# Tuning a minibinder against translation initiation factor IF-3

The target is IF-3 from Spiroplasma, or possibly one domain of it. This bacterial factor helps the ribosome begin protein synthesis.

Target sequence: MVNKKQDEFWNEKIPFQEFLVIDQEGKNLGVMKKDDALAKAYSLNLDLLCISPNAKPAVCKIVNYDHYRFQQEQKDKQQRKSQRASVVKEKEVRLTVNIGMHDLKVKAKKAREFLLKGDKVKVSLKYKGREIQYRELGFEKIRAFYDEVSDIALCDKDLSNLEKTKFDGNFLNIYLTLKTKD

Starting binder, 68 residues: NSLDDYSPDERPKFRHYVRRRIRRKEERLKTLQDELDSGEPSPKMRKAIEAEMAQLRKRIERLRKELQ

Predicted structure:
Amino acid sequence: MVNKKQDEFWNEKIPFQEFLVIDQEGKNLGVMKKDDALAKAYSLNLDLLCISPNAKPAVCKIVNYDHYRFQQEQKDKQQRKSQRASVVKEKEVRLTVNIGMHDLKVKAKKAREFLLKGDKVKVSLKYKGREIQYRELGFEKIRAFYDEVSDIALCDKDLSNLEKTKFDGNFLNIYLTLKTKD
Amino acid sequence: NSLDDYSPDERPKFRHYVRRRIRRKEERLKTLQDELDSGEPSPKMRKAIEAEMAQLRKRIERLRKELQ
């Protein structure tokens, strides 16, 4: 839904000349002419909102429109939060062939934090210069990294057979996701 | 129907919403007043502008009561 700011049918904007009216307490007042329904809403210092324009007859309700709009804004915000929470984000953690165990554990701890938030983690190991000739050294670092998070993470590659993995230029990449617990 | 119907968490949000709505309507009133002051609107257009301004003032008054 790209555009949610379609004008709602309320008060004079209602295009129907008669409709079913529900009062502010939820009582069905039956079918009323627009002018009569507006007069009743205005006498109560309220507004008239068309809640079911596609029904036959259309259905309108006597409400405080300012409160209605606030509540709709809050629902829209909650829906966006729920949709954003369900979107899997990808985070990147970068390693080098020469990374020391302390720094590797620090980066693994960061990856654990990302995984627990529900993010996918791309682990990128860069080979520099002549390091590309000693690919197994990087494989060892990738395995050591995964060992630090293997209790909660699934890997997209067979870590026992990393030599079959295609490099992205000078990068060896693996992807981690959170294990589902069953 | 009233501020009392909202939770303590919702009340500041509603007040902020109301203040924002009032500000936007006050800005619209100023724009409409500037149009009237320009002398350019036809008599029919002036009547329409004045009707919109009257409606805006009623909505603002109702919104201000929500902030009590």
């Amino acid at each position: 839904m790209v555009n949610k700011k379609q004008d709602e049918f309320w008060n004079e904007k209602i295009p129907f000349q008669e409709f079913l009216v529900i009062d502010q307490e939820g009582k069905n007042l039956g079918v009323m002419k627009k002018d009569d329904a507006l007069a009743k809403a205005y006498s109560l210092n309220l507004d008239l909102l068309c809640i079911s324009p596609n029904a036959k007859p259309a259905v309108c309700k006597i409400v405080n429109y300012d409160h209605y709009r606030f509540q709709q804004e809050q629902k829209d915000k909650q829906q966006r939060k729920s949709q954003r929470a369900s979107v899997v984000k990808e985070k990147e953690v970068r390693l080098t062939v020469n990374i020391g165990m302390h720094d590797l554990k620090v980066k693994a701890k960061k990856a654990r934090e990302f995984l627990l938030k529900g993010d996918k983690v791309k682990v990128s190991l860069k080979y520099k210069g002549r390091e590309i000739q000693y690919r197994e050294l990087g494989f060892e670092k990738i395995r050591a990294f995964y060992d630090e998070v293997s209790d909660i993470a699934l890997c997209d590659k067979d870590l026992s057979n990393l030599e079959k993995t295609k490099f992205d230029g000078n990068f060896l990449n693996i992807y981690l996701t959170l294990k589902t617990k069953d | 129907n009233s501020l009392d119907d909202y939770s303590p968490d919702e009340r500041p949000k509603f007040r902020h919403y109301v203040r924002r709505r009032i500000r936007r309507k006050e800005e619209r009133l100023k724009t409409l007043q500037d149009e009237l002051d320009s002398g350019e609107p036809s008599p029919k257009m002036r009547k329409a502008i004045e009707a919109e301004m009257a409606q805006l003032r009623k909505r603002i008054e109702r919104l201000r009561k929500e902030l009590q």

The site on the target combines helical residues (Tyr42, Tyr65, Asp66, His67, Arg69, Phe70, Glu73, Gln74), Asp47 on a strand, and loop residues including Trp10, Asn45, Leu46 and Asn64. The binder faces it with an N-terminal loop and two helices.

Every structure here is computed, and every effect comes from a model's assessment of the predicted interface, with nothing measured. Mutations are always in the binder. Each mutant is built from, and compared with, the reference: the best design so far.

## 1. Tyr17Asn/Leu63Gln

Tyr17, in the first helix, rests against the target's Arg69, Phe70 and Glu73. Leu63, in the second, lies against target Asp66. The mutant is predicted to bind worse. Neither new residue holds a lasting contact, and the binder sits differently. Polar amides probably cannot replace the lost packing surface, though either mutation could be responsible.

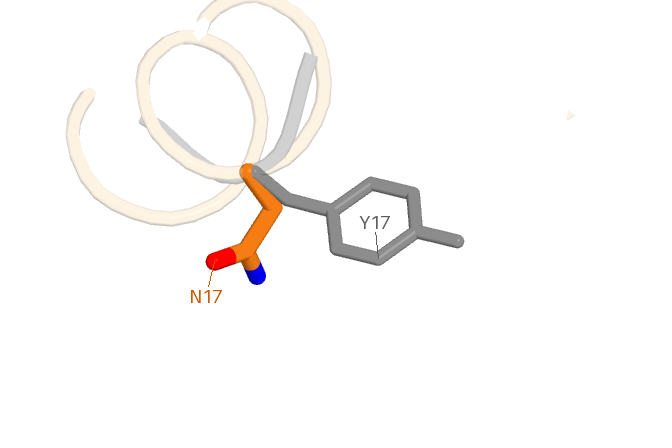
Tyr17Asn with the old binder laid onto the new pose, the old side chain gray and the new one orange; target residues, blue in close-ups, are too distant to appear. These views use one predicted model apiece and draw its polar contacts as dashes; a bond that most other predictions lack is treated as absent in the text.

## 2. Arg20Tyr/Arg59Ile

Arg20, in the first helix, forms a salt bridge with target Glu73. Arg59, in the second, lies against target Trp10 and pairs with Asp47 and Asp66. This mutant underperforms badly in silico, and the model cannot place it reliably. Removing positive charges that face acidic residues is the likely cause.

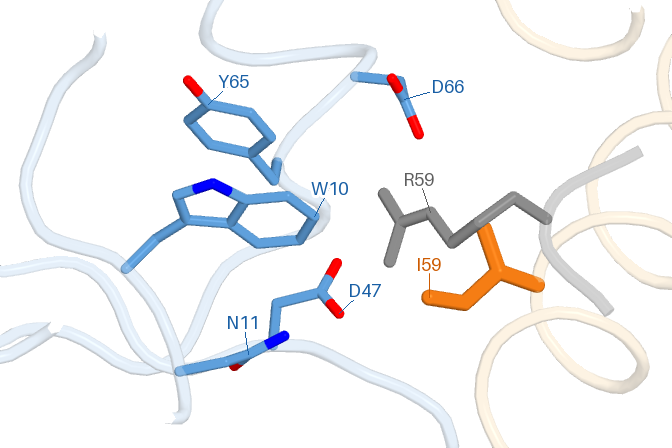
Arg59Ile, with target Trp10, Asp47 and Asp66.

## 3. Ser2Asp/Arg59Gln

Ser2, in the N-terminal loop, only grazes target His67, while Arg59 spans target Trp10, Asp47 and Asp66. Predicted binding is worse. Asp2 hydrogen-bonds to His67 and binder Tyr17 and Arg21 gain bonds to target Asp66, but Gln59 merely brushes Trp10 and Asp47. Binder Arg62 and Glu66 also let go of target Asn64. The gains apparently cannot offset a neutral side chain beside the aspartates.

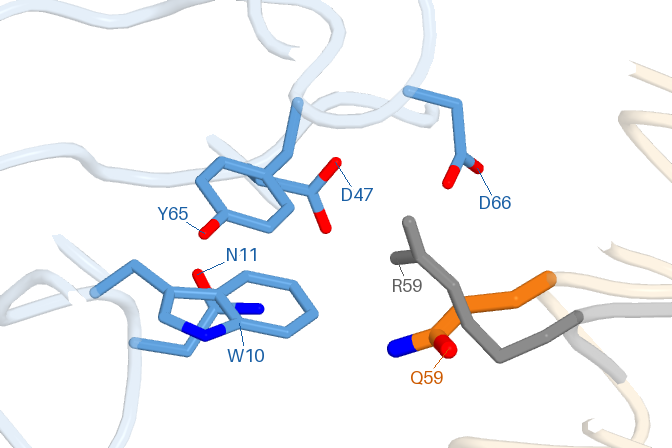
Arg59Gln, with target Trp10, Asp47 and Asp66.

## 4. Tyr17Leu/Arg62Ile

Tyr17 covers target Arg69, Phe70 and Glu73. Arg62, in the second helix, pairs with target Asp47 and Asp66 and hydrogen-bonds to Asn64 and the Asn45 backbone. The pair is predicted to bind much worse, and no dependable pose emerges. Isoleucine can make none of arginine's polar bonds, and losing the ring at 17 may add to the damage.

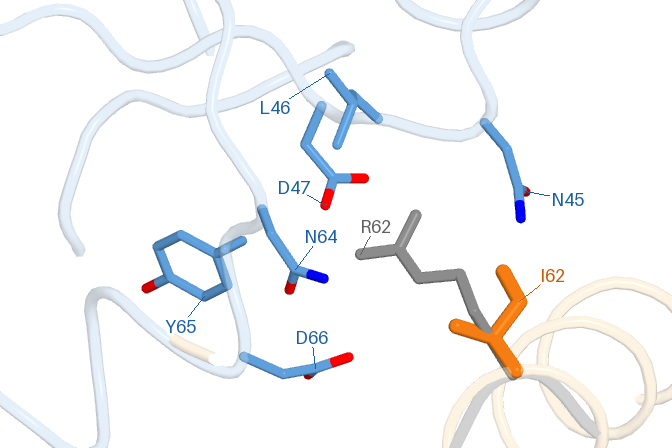
Arg62Ile laid onto the earlier design's pose, with target Asn45, Asp47, Asn64 and Asp66.

## 5. Phe14Trp/Arg62Gln

Phe14, in the first helix, nestles against target His67 and Phe70; Arg62 reaches the target's aspartates. In silico, the mutant falls far below the reference, and its placement is uncertain. Glutamine can donate hydrogen bonds but lacks arginine's charge and reach. The larger tryptophan might also crowd its neighbors.

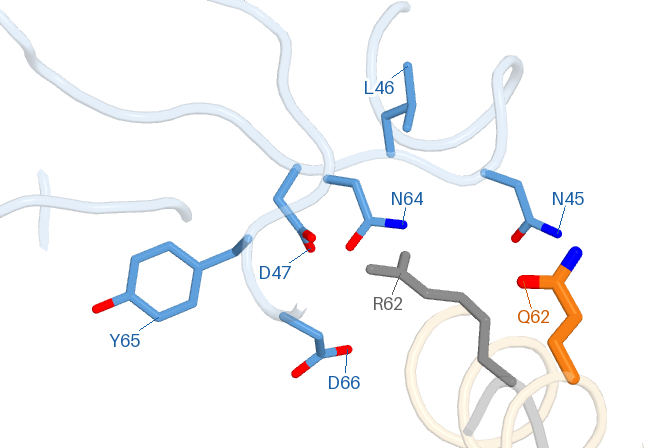
Arg62Gln, with target Asn45, Asp47, Asn64 and Asp66.

## 6. Arg62Ala/Leu63Lys

These neighbors both meet target Asp66, Arg62 through charge and Leu63 through packing. The mutant is predicted to bind far worse, with no trustworthy arrangement on the target. A positive charge one position along does not appear to replace the arginine, perhaps because adjacent helical side chains point in different directions.

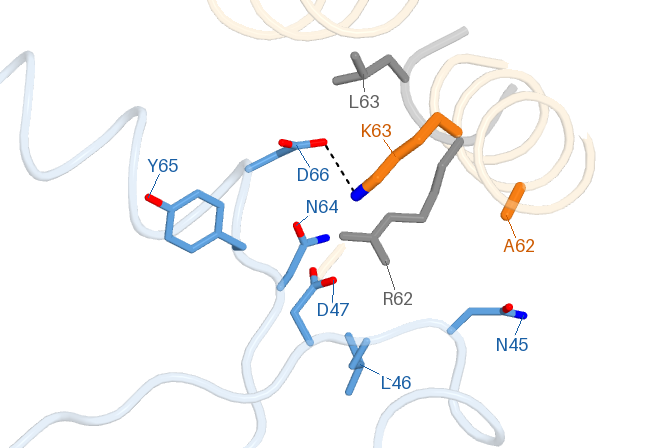
Arg62Ala/Leu63Lys, with target Asn45, Asp47 and Asp66.

## 7. Glu10Leu/Tyr17Phe

Binder Glu10, in the first helix, has only a glancing contact with target Phe70. Tyr17 lies over target Arg69, Phe70 and Glu73. The mutant outperforms the reference in silico and replaces it.

Leu10 settles against target Gln74, and Phe17 keeps the tyrosine's partners, so the hydroxyl seems dispensable. A more hydrophobic face along the target helix may explain the gain, although neither mutation is tested alone. It comes despite binder Arg62 losing its bonds to target Asn45, Asn64 and Asp66 in this model.

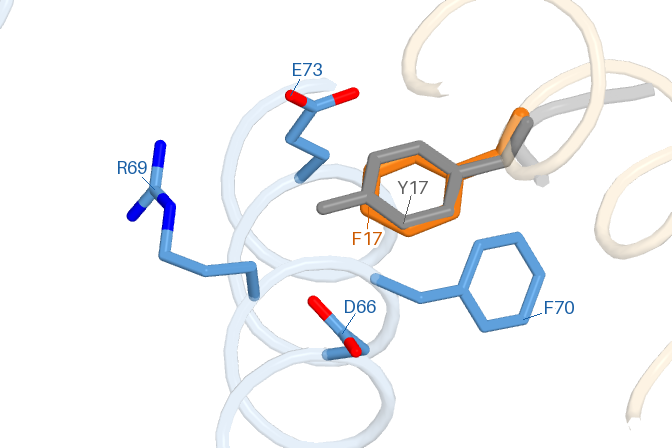
Tyr17Phe, with target Arg69, Phe70 and Glu73.

## 8. Lys13Arg/Arg21Lys

Both sit in the first helix. Lys13 leans on target Phe70, while Arg21 now pairs with target Asp66 but also lies near the positive Arg69. Predicted binding is far worse, and the model settles on no reliable pose. Both mutations preserve charge, and the contacts do not explain so large a drop.

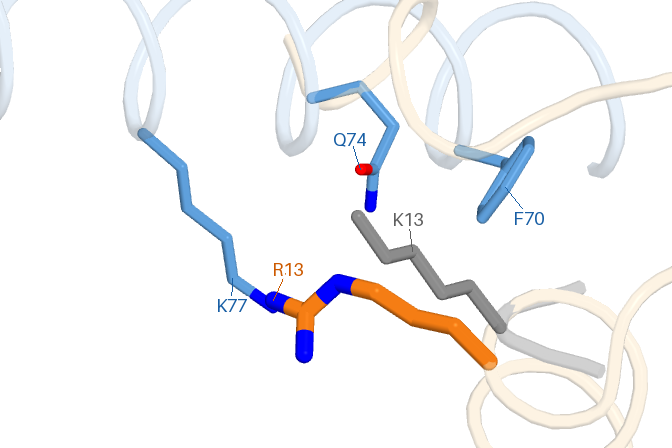
Lys13Arg laid onto the earlier design's pose, with target Phe70, Gln74 and Lys77.

## 9. Arg20His/Arg21His

These arginines form salt bridges with target Glu73 and Asp66, respectively. The mutant underperforms in silico. Neither histidine keeps a persistent contact, probably because histidine is shorter and mostly uncharged at neutral pH. This mutant cannot show which loss matters more.

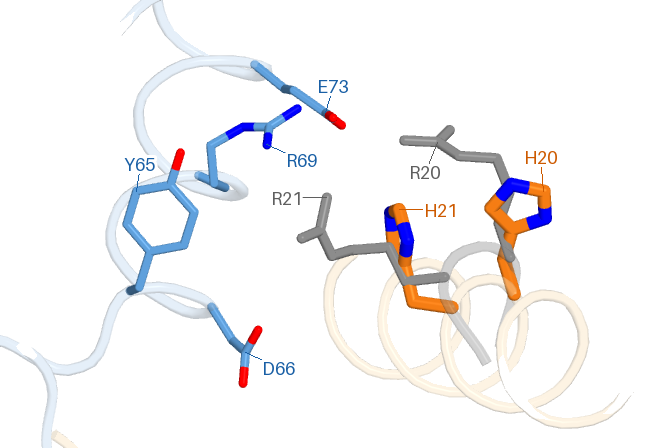
Arg20His/Arg21His, with target Asp66, Arg69 and Glu73.

## 10. Arg21Asn/Lys25Phe

Arg21 sits between attraction to target Asp66 and repulsion from Arg69. Lys25, a helical turn farther along, has no regular partner. This mutant is predicted to bind better and becomes the reference.

Asn21 makes no lasting contact, and Phe25 just brushes target Asp66. In the second helix, Gln55 now meets target Trp10, Arg59 reaches Tyr65, and Arg62 regains the Asn45 backbone. Meanwhile Arg59 gives up target Asp47, and binder Glu66 loses Asn64. Relieving the repulsion may let the binder settle more favorably, but neither mutation can be credited alone. The salt bridge at 21 appears expendable, which points to Arg20 as the likelier loss in mutant 9.

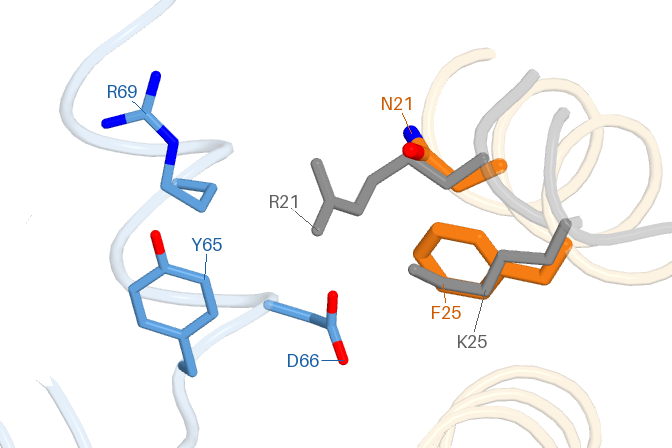
Arg21Asn/Lys25Phe, with target Tyr65, Asp66 and Arg69.

## 11. Lys58Arg/Leu63Phe

Lys58, in the second helix, touches target Asn45 and hydrogen-bonds to the Leu46 backbone. Leu63 rests on target Asp66. Predicted binding is about the same, so the reference stays. Arg58 keeps the backbone bond, meets target Tyr42 and pairs with Asp47, while Phe63 still lies on Asp66. Binder Arg62 and Glu66 pick up target Asn64, but Arg59 leaves Tyr65. Gains and losses may simply cancel.

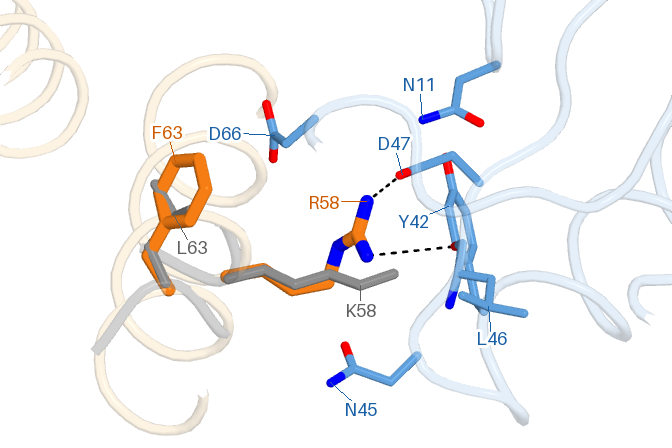
Lys58Arg/Leu63Phe, with target Tyr42, Leu46, Asp47 and Asp66.

## 12. Gln55His/Arg62Val

Gln55 lies against target Trp10, and Arg62 binds the target's Asn45 backbone, Asp47 and Asp66. The mutant underperforms severely in silico and cannot be positioned with confidence. A short, nonpolar valine seems ill suited to this acidic patch, as isoleucine and alanine do. The histidine's share is unknown.

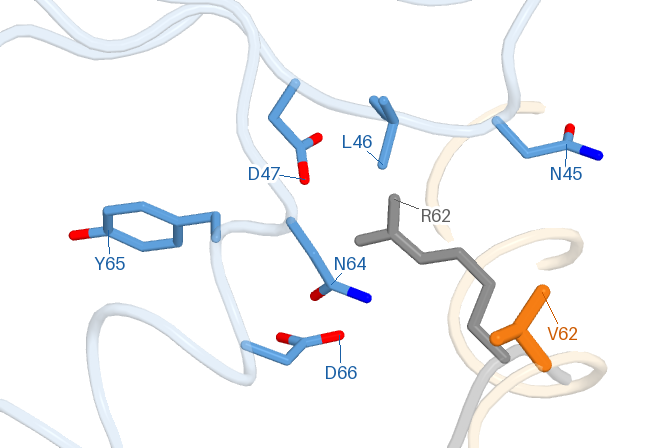
Arg62Val, with target Asn45, Asp47 and Asp66.

## 13. Asn1Tyr/Glu66Thr

Asn1, at the tip of the N-terminal loop, touches target His67. Binder Glu66, in the second helix, hydrogen-bonds to the same histidine. The mutant is predicted to bind worse. Tyr1 preserves the contact, but Thr66 holds none, probably because it is too short to reach.

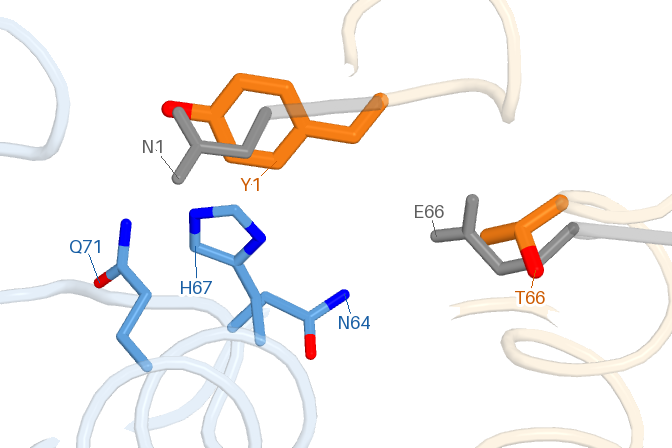
Asn1Tyr/Glu66Thr, with target Asn64, His67 and Gln71.

## 14. Asn1Leu/Glu66His

The same binder residues change, Asn1 from its contact with target His67 and Glu66 from its hydrogen bond there. In silico, this pair underperforms the reference. Leu1 still touches His67 and binder His66 still hydrogen-bonds to it, so the contacts offer no clear explanation. Glutamate's charge may matter, or position 1 may prefer a small polar residue.

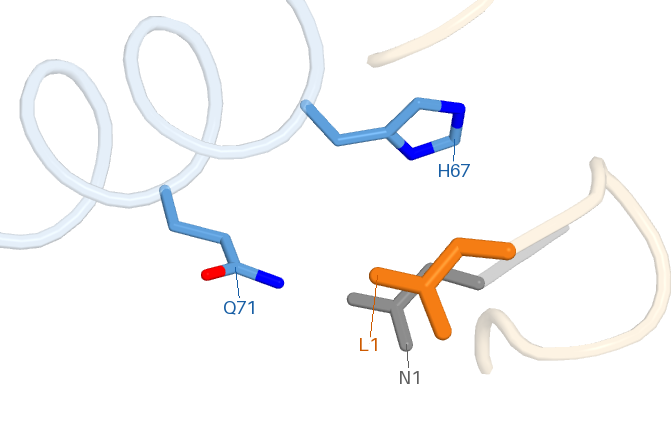
Asn1Leu, with target His67 and Gln71.

## 15. Gln55Asn/Lys58Arg

Gln55 rests on target Trp10, and Lys58 contacts target Asn45 and the Leu46 backbone. The prediction is essentially unchanged, and the reference is kept. Asn55 trades Trp10 for hydrogen bonds to target Glu12 and Tyr42. Arg58 behaves as in mutant 11, and binder Arg62 touches target Asn64. Extra polar bonds may yield little because these groups must shed water to form them.

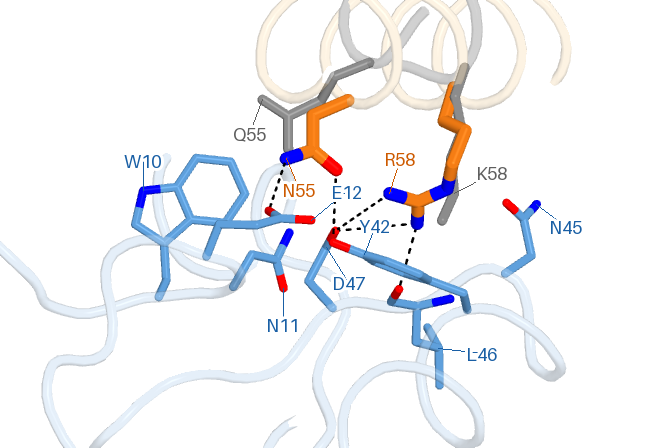
Gln55Asn/Lys58Arg, with target Trp10, Glu12, Tyr42, Leu46 and Asp47.

## 16. Leu10Gln/Arg59Lys

Binder Leu10 sits against target Gln74. Arg59 lies along target Trp10 and Tyr65 while pairing with Asp66. This mutant is predicted to bind much worse. The binder adopts another pose, with neither new residue in sustained contact. Lysine keeps the charge but lacks the flat guanidinium group that suits aromatic neighbors, which may matter alongside the loss of hydrophobic packing at 10.

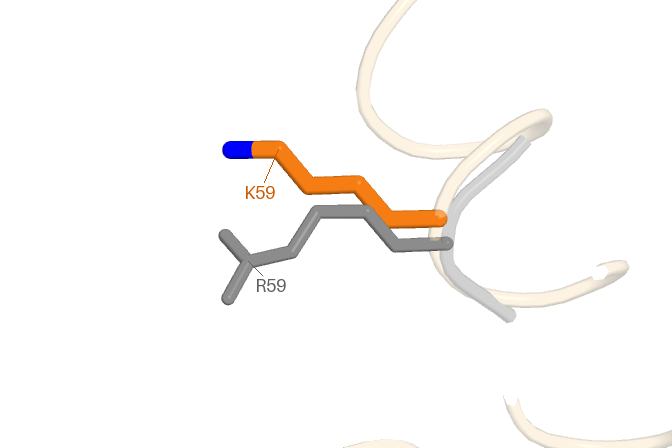
Arg59Lys with the old binder laid onto the new pose, and no target residue near enough to draw.

## 17. Arg20Tyr/Gln55Arg

Arg20 pairs with target Glu73, and Gln55 touches target Trp10. The mutant underperforms in silico. Neither replacement finds a stable partner, and binder Arg59 slips off target Tyr65. Losing the Glu73 salt bridge is a plausible cause, consistent with mutants 2 and 9, though arginine may also fit poorly at 55.

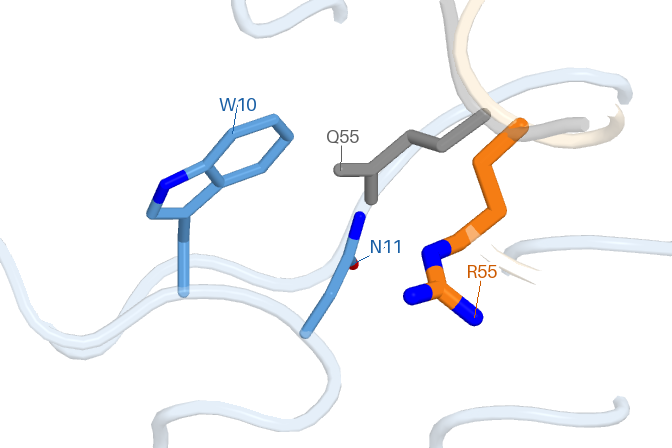
Gln55Arg, with target Trp10 and Asn11.

## 18. Phe25Tyr/Arg62Lys

Phe25 skims target Asp66, while Arg62 links the target's Asn45 backbone, Asp47 and Asp66. Predicted binding is far worse. Tyr25 only grazes target Arg69. Lys62 retains Asn45 and Asp47 but misses Asp66. Binder Arg59 regains target Asp47 yet leaves Tyr65, and Gln55 leaves target Trp10. Lysine's compact amino group probably cannot span the aspartates as a guanidinium does, though the tyrosine may contribute.

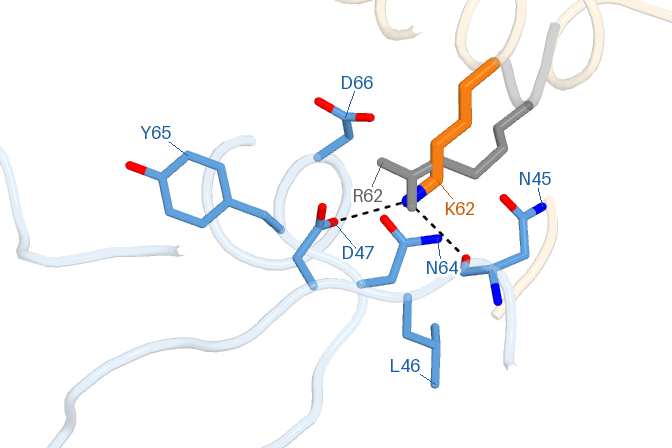
Arg62Lys, with target Asn45, Asp47 and Asp66.

## The resulting design

The best design is mutant 10, carrying Glu10Leu/Tyr17Phe/Arg21Asn/Lys25Phe. It is predicted to bind far better than the starting binder, and its interface is modelled with confidence.

Final sequence: NSLDDYSPDLRPKFRHFVRRNIRRFEERLKTLQDELDSGEPSPKMRKAIEAEMAQLRKRIERLRKELQ

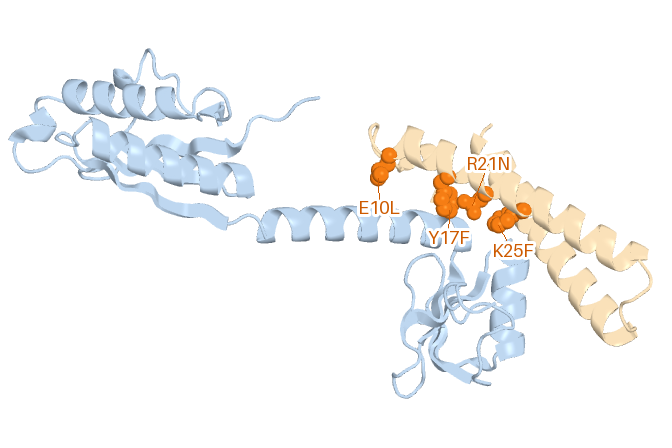
The final complex, with the target pale blue, the binder pale orange and side chains that differ from the start as orange spheres.

## What this target wants from a binder

Because the mutations come in pairs, preferences at single positions are inferences. The predictions most consistently favor arginine at binder positions 59 and 62. Arg62 joins target Asp47, Asp66 and the Asn45 backbone, while Arg59 combines a salt bridge to Asp66 with packing against Trp10 and Tyr65. Every mutant replacing either is predicted to bind worse, even with lysine.

Along the target helix, the predictions favor a largely hydrophobic binder face: Leu10 against Gln74, Phe14 against His67 and Phe70, and an aromatic ring at 17 against Arg69 and Phe70. Binder Tyr6 and Lys13 complete the cover of Phe70. At the edges, they favor binder Arg20 for target Glu73, and binder Asn1 and Glu66 for target His67.

There is some latitude at binder positions 55 (glutamine or asparagine), 58 (lysine or arginine) and 63 (leucine or phenylalanine). Neutral Asn21, together with Phe25, is favored over the original positive pair near target Arg69. The predictions argue against polar replacements at 10, 17 and 63, against removing the arginines at 20, 59 and 62, and against assuming that a mutation is safe because it preserves charge.